The target was the FDX-ACB domain of the phenylalanine--tRNA ligase beta subunit from Syntrophus aciditrophicus.

Target sequence: SRYPESSRDVAFVIDQDVEADGMLNIALNAREELLENVCIFDVYAGAGVPEGKKSLGLRFTYRSYSATLTDDEVSRVHSKIVQRIIDQTGARVR

Starting nanobody, numbered sequentially along the chain: QVQLQESGGGLVQAGGSLRLSCAASGSISSDNSMGWYRQAPGKQRELVAAINSDGDTVYANSVKGRFTISRDNAANTVYLQMNSLKPEDTAVYYCNVNIYPEYYKTDQYWGQGTQVTVSS

Predicted complex (target, then binder):
């Protein structure tokens, strides 16, 4: 049977020329077993987003196939992935 | 509440074209984004293309040059022109509308999905 999943949403402000699929690959290339999926759920360019930039909302889904996840485990893995995206793209979390 | 009505899916041979339409009704603020996502059997739902109310667009790399997203702001309708279709484009295509009730908050609405099948 499947254990419950846990998801987190983060909006990243990035330069308009940063490829959206590239951000997904950065997350997946962290090779975290707990990260089941990452997808774009939002593309925003309204108030609070400087000209020349865009805001991409990414939804991270975490799951273990061997144990029920704790909030501490997910938060630790999630923080690492978010920092990886920031480091490689220059993104600012919105 | 936002209601979405999709149309335009179907069966087409590789190399063919389809045009998807999605009309949104209900309480839609002028600042919104509309888009198309797809999900093939056994795969995760993925973004195909999105367009905001200013006309800025984002495309998945797999569809750039072949698909064009557009919108009619007065009718709250989004279109996806799909050219040069490939069997790997086969999926259920979902219309999406996002609205922003406050800073950094996104409320998402989804259509029922329309099947696109591309035969080789």
């Amino acid at each position: 049977s499947r254990y419950p999943e846990s998801s987190r949403d983060v909006a990243f402000v990035i330069d308009q020329d940063v490829e959206a699929d590239g951000m997904l690959n950065i997350a997946l290339n962290a090779r975290e077993e707990l990260l089941e999926n990452v997808c774009i759920f939002d593309v925003y360019a309204g108030a609070g987003v400087p000209e020349g930039k865009k805001s991409l909302g990414l939804r991270f889904t975490y799951r273990s196939y061997s144990a029920t996840l704790t909030d501490d485990e997910v938060s630790r893995v999630h923080s690492k992935i978010v920092q990886r995206i920031i480091d490689q793209t220059g993104a600012r979390v919105r | 509440q936002v209601q979405l009505q999709e149309s335009g899916g179907g069966l087409v041979q590789a190399g063919g074209s389809l045009r998807l339409s999605c009309a949104a009704s209900g309480s839609i603020s002028s600042d919104n984004s509309m888009g198309w996502y797809r999900q093939a059997p056994g795969k995760q739902r993925e973004l195909v293309a999105a367009i905001n109310s200013d006309g800025d667009t984002v495309y998945a790399n797999s569809v750039k040059g072949r698909f064009t997203i557009s919108r009619d702001n007065a009718a709250n309708t989004v279109y996806l022109q799909m050219n040069s279709l490939k069997p790997e484009d086969t999926a259920v295509y979902y219309c999406n509308v996002n609205i922003y009730p406050e800073y950094y908050k996104t409320d998402q609405y989804w259509g029922q999905g329309t099947q696109v099948t591309v035969s080789s």

All structures and binding effects described here were computed rather than measured and, however plausible, remain predictions.

The first step combined D54K, N98G, Y100L and T106Y and scored far below the starting design, which remained the template, the best design so far. Binder residues Asn98, Tyr100 and Thr106 had each hydrogen-bonded to target Asp42, whereas Asp54 had only grazed the target. The variant could not be placed reliably. Glycine and leucine lack side-chain hydrogen-bond donors, so depriving Asp42 of partners was a plausible cause.

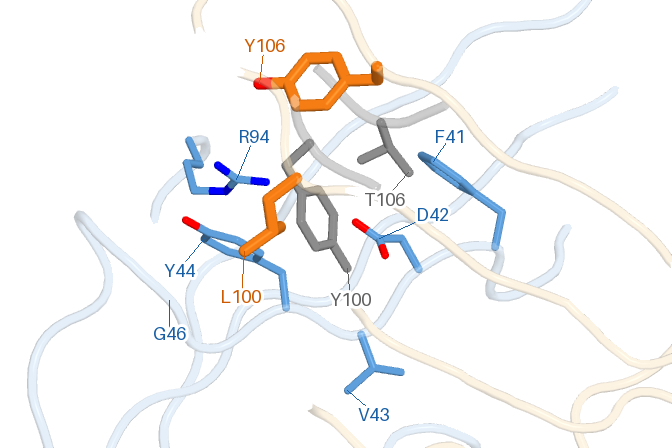
T106Y and Y100L overlaid on the earlier pose near target Phe41, Asp42 and Tyr44, with old side chains gray, new ones orange and target residues blue. Here and below, any dashes link polar atoms that lie close in one sampled model; only those that persist from model to model count as bonds in the text.

The second step, V58I, Y100L, Y104W and Q108F, was strongly disfavored by the calculation. Binder Val58 had rested against target Val43, and binder Tyr104 against target Arg94. The other two substitutions removed the groups that hydrogen-bonded to the target's Asp42, Arg59 and Phe41 backbone. Those losses may have mattered, but no dependable pose emerged to show what replaced them.

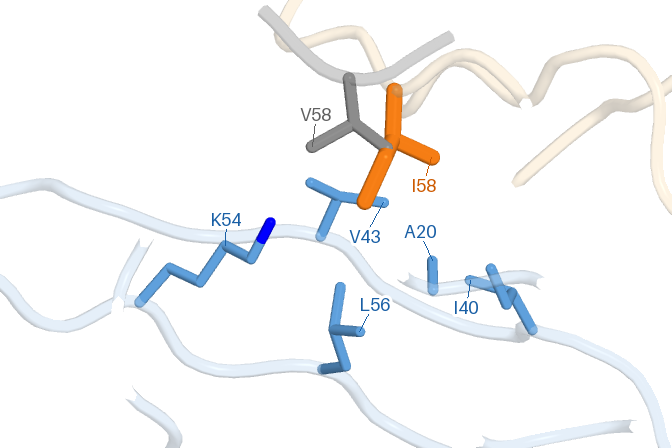
V58I beside target Ala20, Ile40 and Val43.

Pairing N52Q with Y104R also ranked far worse than the template. Binder Asn52 had only brushed target Ala45, and the variant's placement was uncertain. Arginine at binder position 104 would have brought a positive charge near target Arg94, suggesting repulsion, although the longer side chain at position 52 could also have interfered.

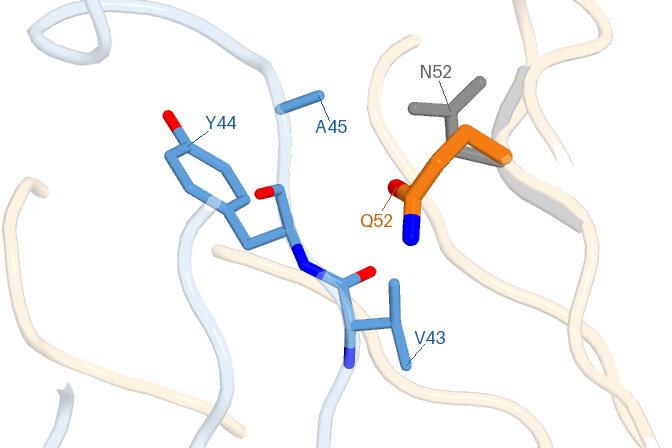
N52Q overlaid on the earlier pose near target Val43, Tyr44 and Ala45.

A50S and N52F together gave a large predicted loss. Binder Ala50 had made a nonpolar contact with target Val43, a setting probably less suited to a serine hydroxyl, and phenylalanine added considerable bulk at nearby position 52. Without a trustworthy model of the complex, neither explanation could be checked.

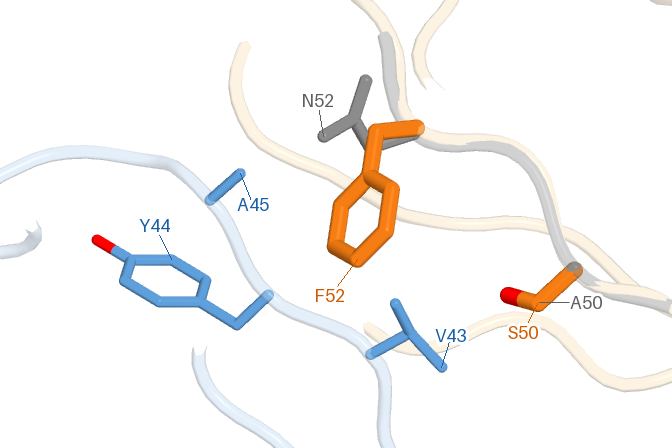
N52F and A50S superimposed on the earlier pose beside target Val43, Tyr44 and Ala45.

With D31N, D56Y and Y104G, the nanobody was more likely to bind, by the model, and became the new template. Binder Asp56 had scarcely reached target Ala45, but Tyr56 lay against target Val43 and Lys54 and hydrogen-bonded to the lysine. Binder Ser33 also gained a hydrogen bond to target Asp42. Asn31 stayed peripheral, and Gly104 gave up the contact with target Arg94. The new tyrosine, whose ring can cover nonpolar surface while its hydroxyl meets a polar partner, seemed the likeliest contributor, though it was not tested alone.

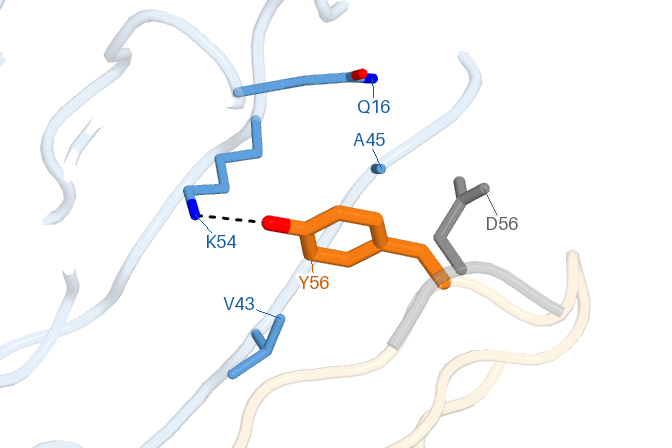
D56Y among target Gln16, Val43, Ala45 and Lys54.

The next step, Y56D with Y103R, scored far below this template. The restored aspartate lost the contacts with target Val43 and Lys54 and merely skimmed target Gln16, while Arg103 lost its predecessor's contact with target Gly48. New contacts from binder Asn52 and Asn98 evidently did not compensate, consistent with a useful role for the ring at position 56.

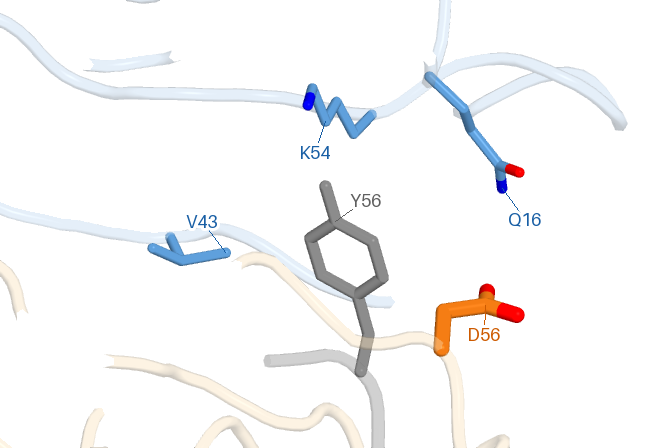
Y56D near target Gln16, Val43 and Lys54.

N31D, Y56F, Y100R and Y103E left the ranking essentially unchanged and were not carried forward. In a shifted pose, binder Phe56 lay along target Val43, Tyr44 and Ala45. Arg100 lacked the former hydrogen bond to target Asp42, and neither Asp31 nor Glu103 held a steady contact. The binder's framework gained some contacts and lost others. Phenylalanine thus appeared able to stand in for tyrosine at position 56, at least in this combination.

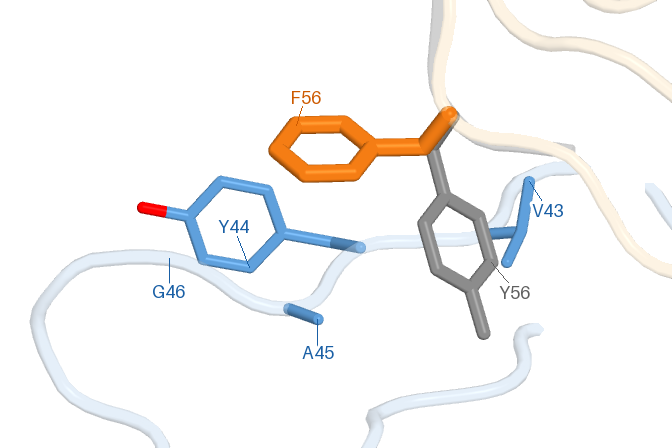
Y56F near target Val43, Tyr44 and Ala45, with the old binder overlaid on the new pose.

The calculation strongly disfavored N31F with Y103I. Binder Asn31 had made only glancing contact with target Tyr44, and binder Tyr103 had leaned on target Gly48. No reliable arrangement was found for the variant, and these modest contacts did not explain so large an effect.

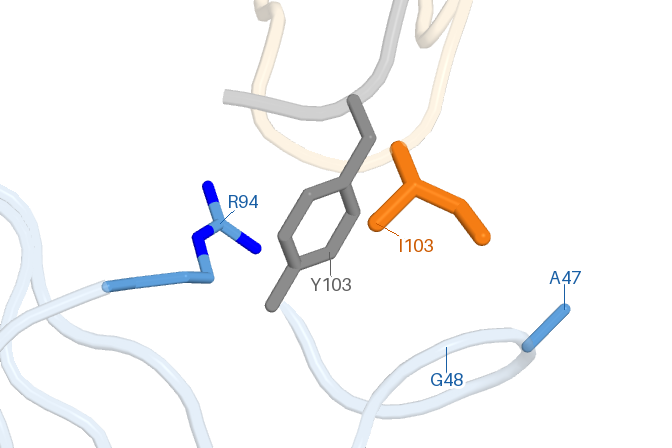
Y103I near target Ala47, Gly48 and Arg94.

A step combining S33N, N52D and Y56V ranked far worse. Binder Asn33 preserved the hydrogen bond to target Asp42, and Asp52 added one to the backbone of target Ala45. Val56, however, met Ala45 in place of target Val43 and Lys54, and binder Tyr103 left target Gly48. Extra hydrogen bonding apparently could not make up for these losses.

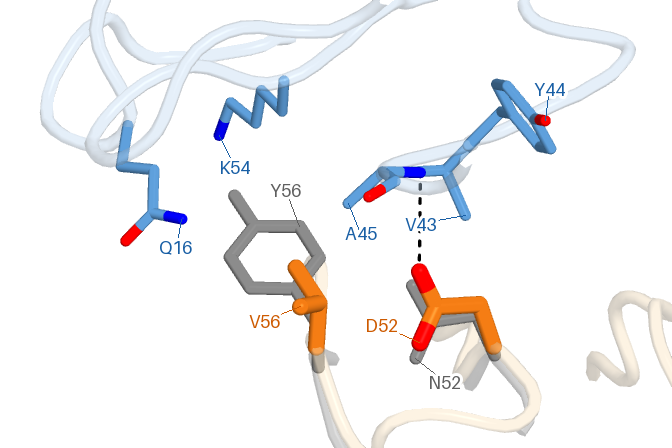
Y56V and N52D beside target Val43, Ala45 and Lys54.

A50L with N52F made binding much less likely, by the model. Both substitutions enlarged binder side chains facing target Val43, and the complex could no longer be modelled with confidence. Crowding was a reasonable inference. N52F had now accompanied large predicted losses with both serine and leucine at position 50, which cast suspicion on the phenylalanine without isolating it.

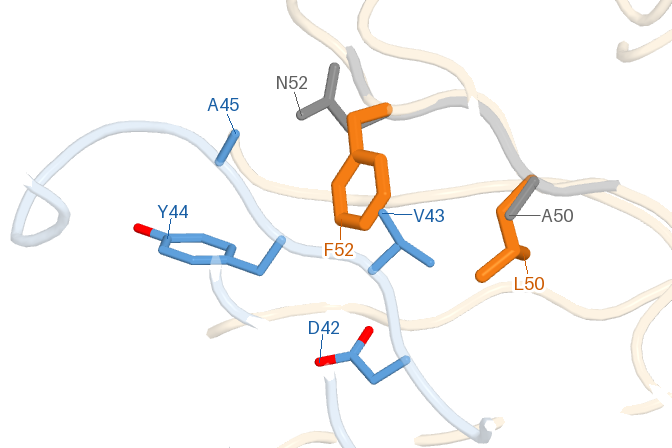
N52F and A50L overlaid on the earlier pose near target Asp42, Val43 and Tyr44.

D54Y and Y100I scored below the template. The nanobody adopted a different pose, in which its Tyr54 met target Tyr44. Binder Tyr100 had contacted that same residue and hydrogen-bonded to target Asp42, whereas Ile100 hardly reached the aspartate. A purely nonpolar side chain was probably a poor partner for this carboxylate.

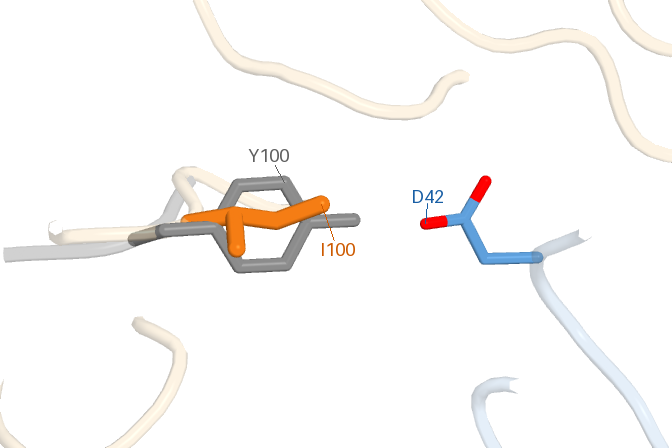
Y100I near target Asp42, with the old binder superimposed on the new pose.

The combination of S33A, Y100R, G104Y and Q108I produced a predicted gain and became the template. Binder Arg100 formed a salt bridge with target Asp42, while Ala33 gave up the serine's hydrogen bond to it. Ile108 exchanged the glutamine's hydrogen bonds for packing against target Arg59, and the restored Tyr104 made no lasting contact. The pose shifted, bringing binder Tyr37 against target Cys39 and binder Leu47 against target Ala20 and Asp21, at the expense of some other framework contacts. Charge pairing may have helped, but Y100R had formed no such bridge in the seventh step, so its value appeared to depend on the surrounding residues.

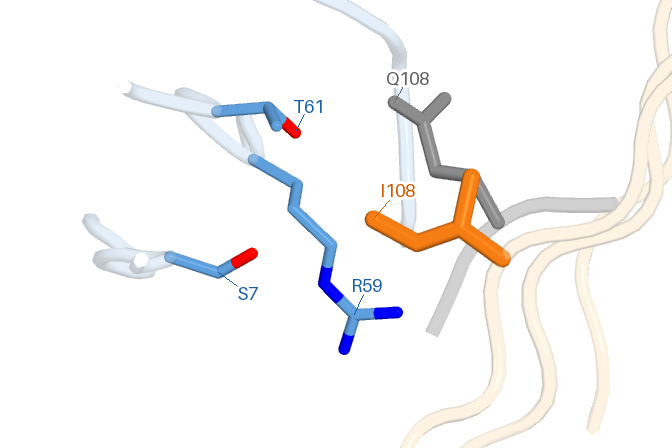
Q108I near target Ser7, Arg59 and Thr61, with the old binder overlaid on the new pose.

N31D with A50V was favored by the calculation, and both substitutions were kept. Position 31 had no stable target contact before or after. Binder Ala50 had reached only target Ile40 in this template, whereas Val50 spanned Ile40 and Val43, and binder Leu47 additionally met target Leu24. Valine plausibly filled a small hydrophobic gap. Leucine had fared differently here, but it was larger and had been paired with N52F in an earlier template.

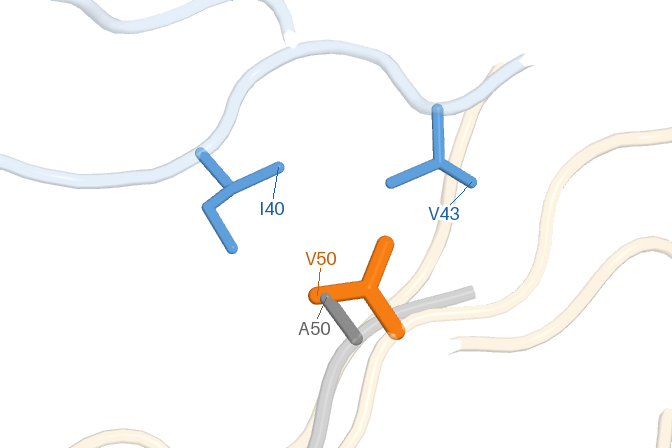
A50V beside target Ile40 and Val43.

Introducing I51L and V58F brought a large predicted loss. Binder Val58 had nestled against target Ala20 and Val43, while Ile51 was only marginally involved. The variant had no well-defined placement. A phenyl ring may have been too large for the space the valine occupied, although an effect of Leu51 on the binder's own structure could not be excluded.

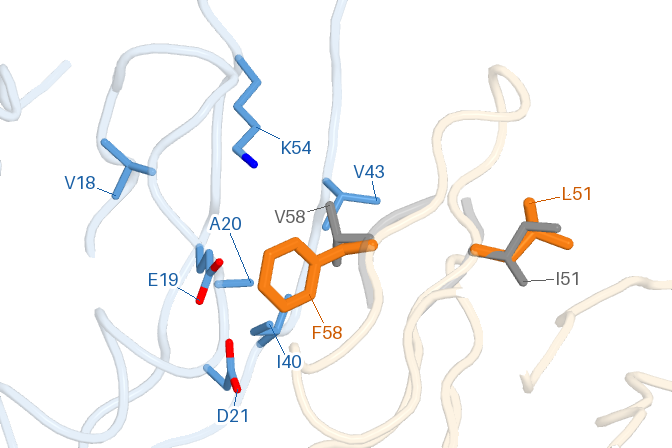
V58F and I51L overlaid on the earlier pose near target Ala20, Ile40 and Val43.

The variant carrying N52R, Y56H, K105F and T106V ranked far worse than the template. Binder Arg52 traded a hydrogen bond with the backbone of target Val43 for a salt bridge with target Asp42. His56 kept the tyrosine's contacts and added a hydrogen bond to the backbone of target Ala45. Phe105 remained marginal, and Val106 preserved the threonine's contacts. Binder Val50 lost touch with target Val43, but overall the contacts did not account for the size of the drop.

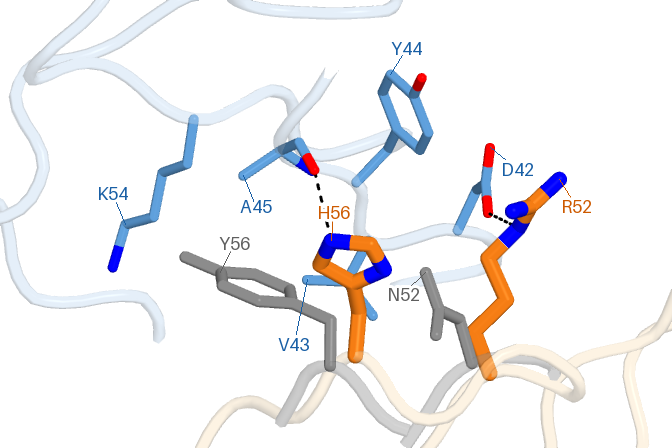
Y56H and N52R near target Asp42, Val43, Tyr44 and Ala45.

S53I and P101A scored above the template and were carried forward. Neither binder position made a persistent contact with the target, before or after substitution, so the interface offered no direct explanation. Altered loop shape or flexibility was possible, particularly on removing proline's backbone constraint, but this remained conjecture.

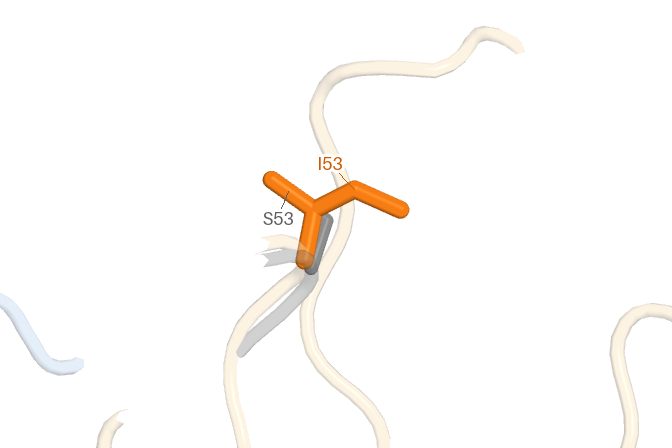
S53I, with no target residue close enough to be drawn.

Reverting three positions through A33S, Y56D and I108Q was heavily disfavored. Binder Ser33 hydrogen-bonded to the backbone of target Phe41, and Gln108 still lay against target Arg59. Asp56, however, only skirted target Val43, Tyr44 and Ala45, which the tyrosine had covered along with Lys54. Binder Val50 and Val58 each lost a nonpolar contact too, suggesting that the ring had helped seat the neighboring hydrophobic patch.

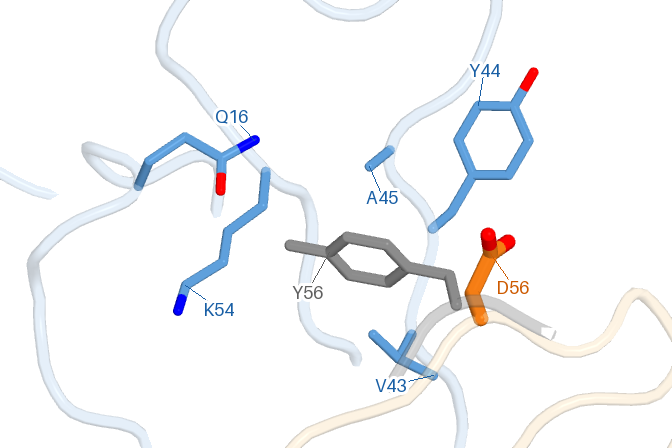
Y56D beside target Val43, Tyr44, Ala45 and Lys54.

Y56H, R100N and I108V made the nanobody far less likely to bind, by the model. Of the tyrosine's target partners, His56 retained only Val43, and the short, neutral Asn100 lost the salt bridge to target Asp42. Val108 contacted target Cys39 as well as Arg59. Binder Asn52 picked up a hydrogen bond to Asp42, but Val50, Asn52 and Thr106 all lost packing. Reduced aromatic coverage and the missing charge pair probably outweighed the additions.

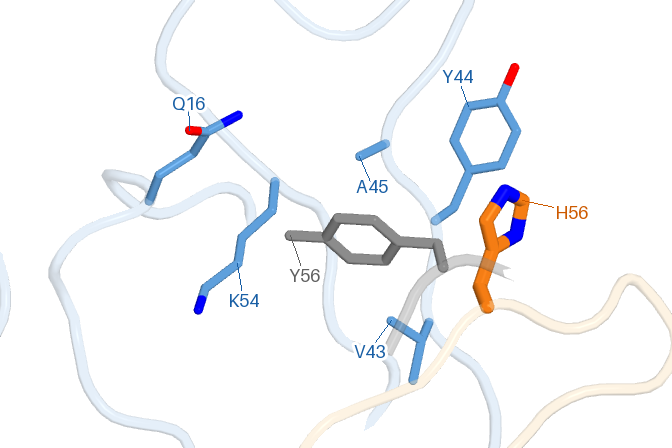
Y56H near target Val43, Tyr44, Ala45 and Lys54.

A large predicted loss followed N52T, Y56Q and V58L. Binder Thr52 stayed against target Val43 without the asparagine's hydrogen bond to its backbone, and Gln56 made only faint contacts. Although Leu58 extended to target Leu56, the binder lost its Arg100 salt bridge, along with the contacts of Leu47 with target Leu24 and Val50 with target Val43. The combined changes seemed to loosen the interface beyond the substituted positions.

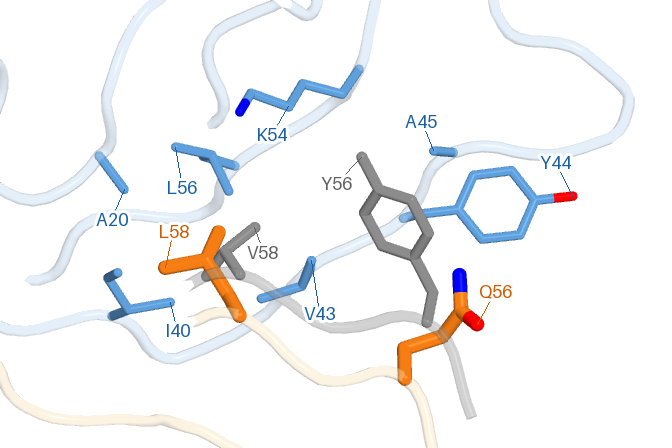
V58L and Y56Q among target Ala20, Val43, Ala45 and Leu56.

The best design overall was the template established by S53I and P101A. It ranked far better than the starting nanobody, had a confidently predicted interface, and differed from the start by S33A, A50V, S53I, D56Y, Y100R, P101A and Q108I.

Final sequence: QVQLQESGGGLVQAGGSLRLSCAASGSISSDNAMGWYRQAPGKQRELVAVINIDGYTVYANSVKGRFTISRDNAANTVYLQMNSLKPEDTAVYYCNVNIRAEYYKTDIYWGQGTQVTVSS

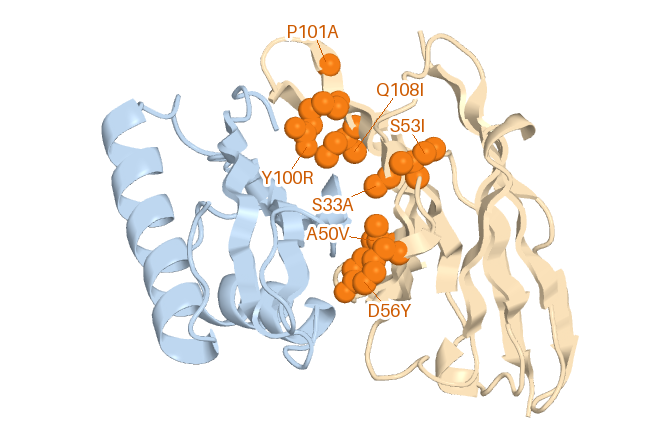
The whole final complex, with the target pale blue, the binder pale orange and side chains that differ from the start as orange spheres.

Taken together, the predictions favored a binder that covered the target strand from Cys39 to Tyr44 and the nearby helix bearing Ala20, Asp21 and Leu24. The clearest preference was for tyrosine at binder position 56, lying across target Val43, Tyr44, Ala45 and Lys54, with phenylalanine a possible alternative. Compact valines at binder positions 50 and 58, together with Leu47, completed the hydrophobic patch. Binder Asn52 and Tyr37 supplied hydrogen bonds to the strand's backbone. Target Asp42 was best served by a hydrogen-bond donor or positive charge at binder position 100, ultimately arginine. Binder Asn98 and Thr106 covered target Phe41, and Ile108 rested against target Arg59.

The calculation disfavored variants with aspartate, valine, glutamine or histidine in place of binder Tyr56, bulky residues at positions 50, 52 or 58, or leucine, isoleucine or asparagine at position 100. Added polar contacts did not rescue designs that lost packing around target Val43. Because every step changed several residues, these preferences were inferred from combinations rather than established for single substitutions.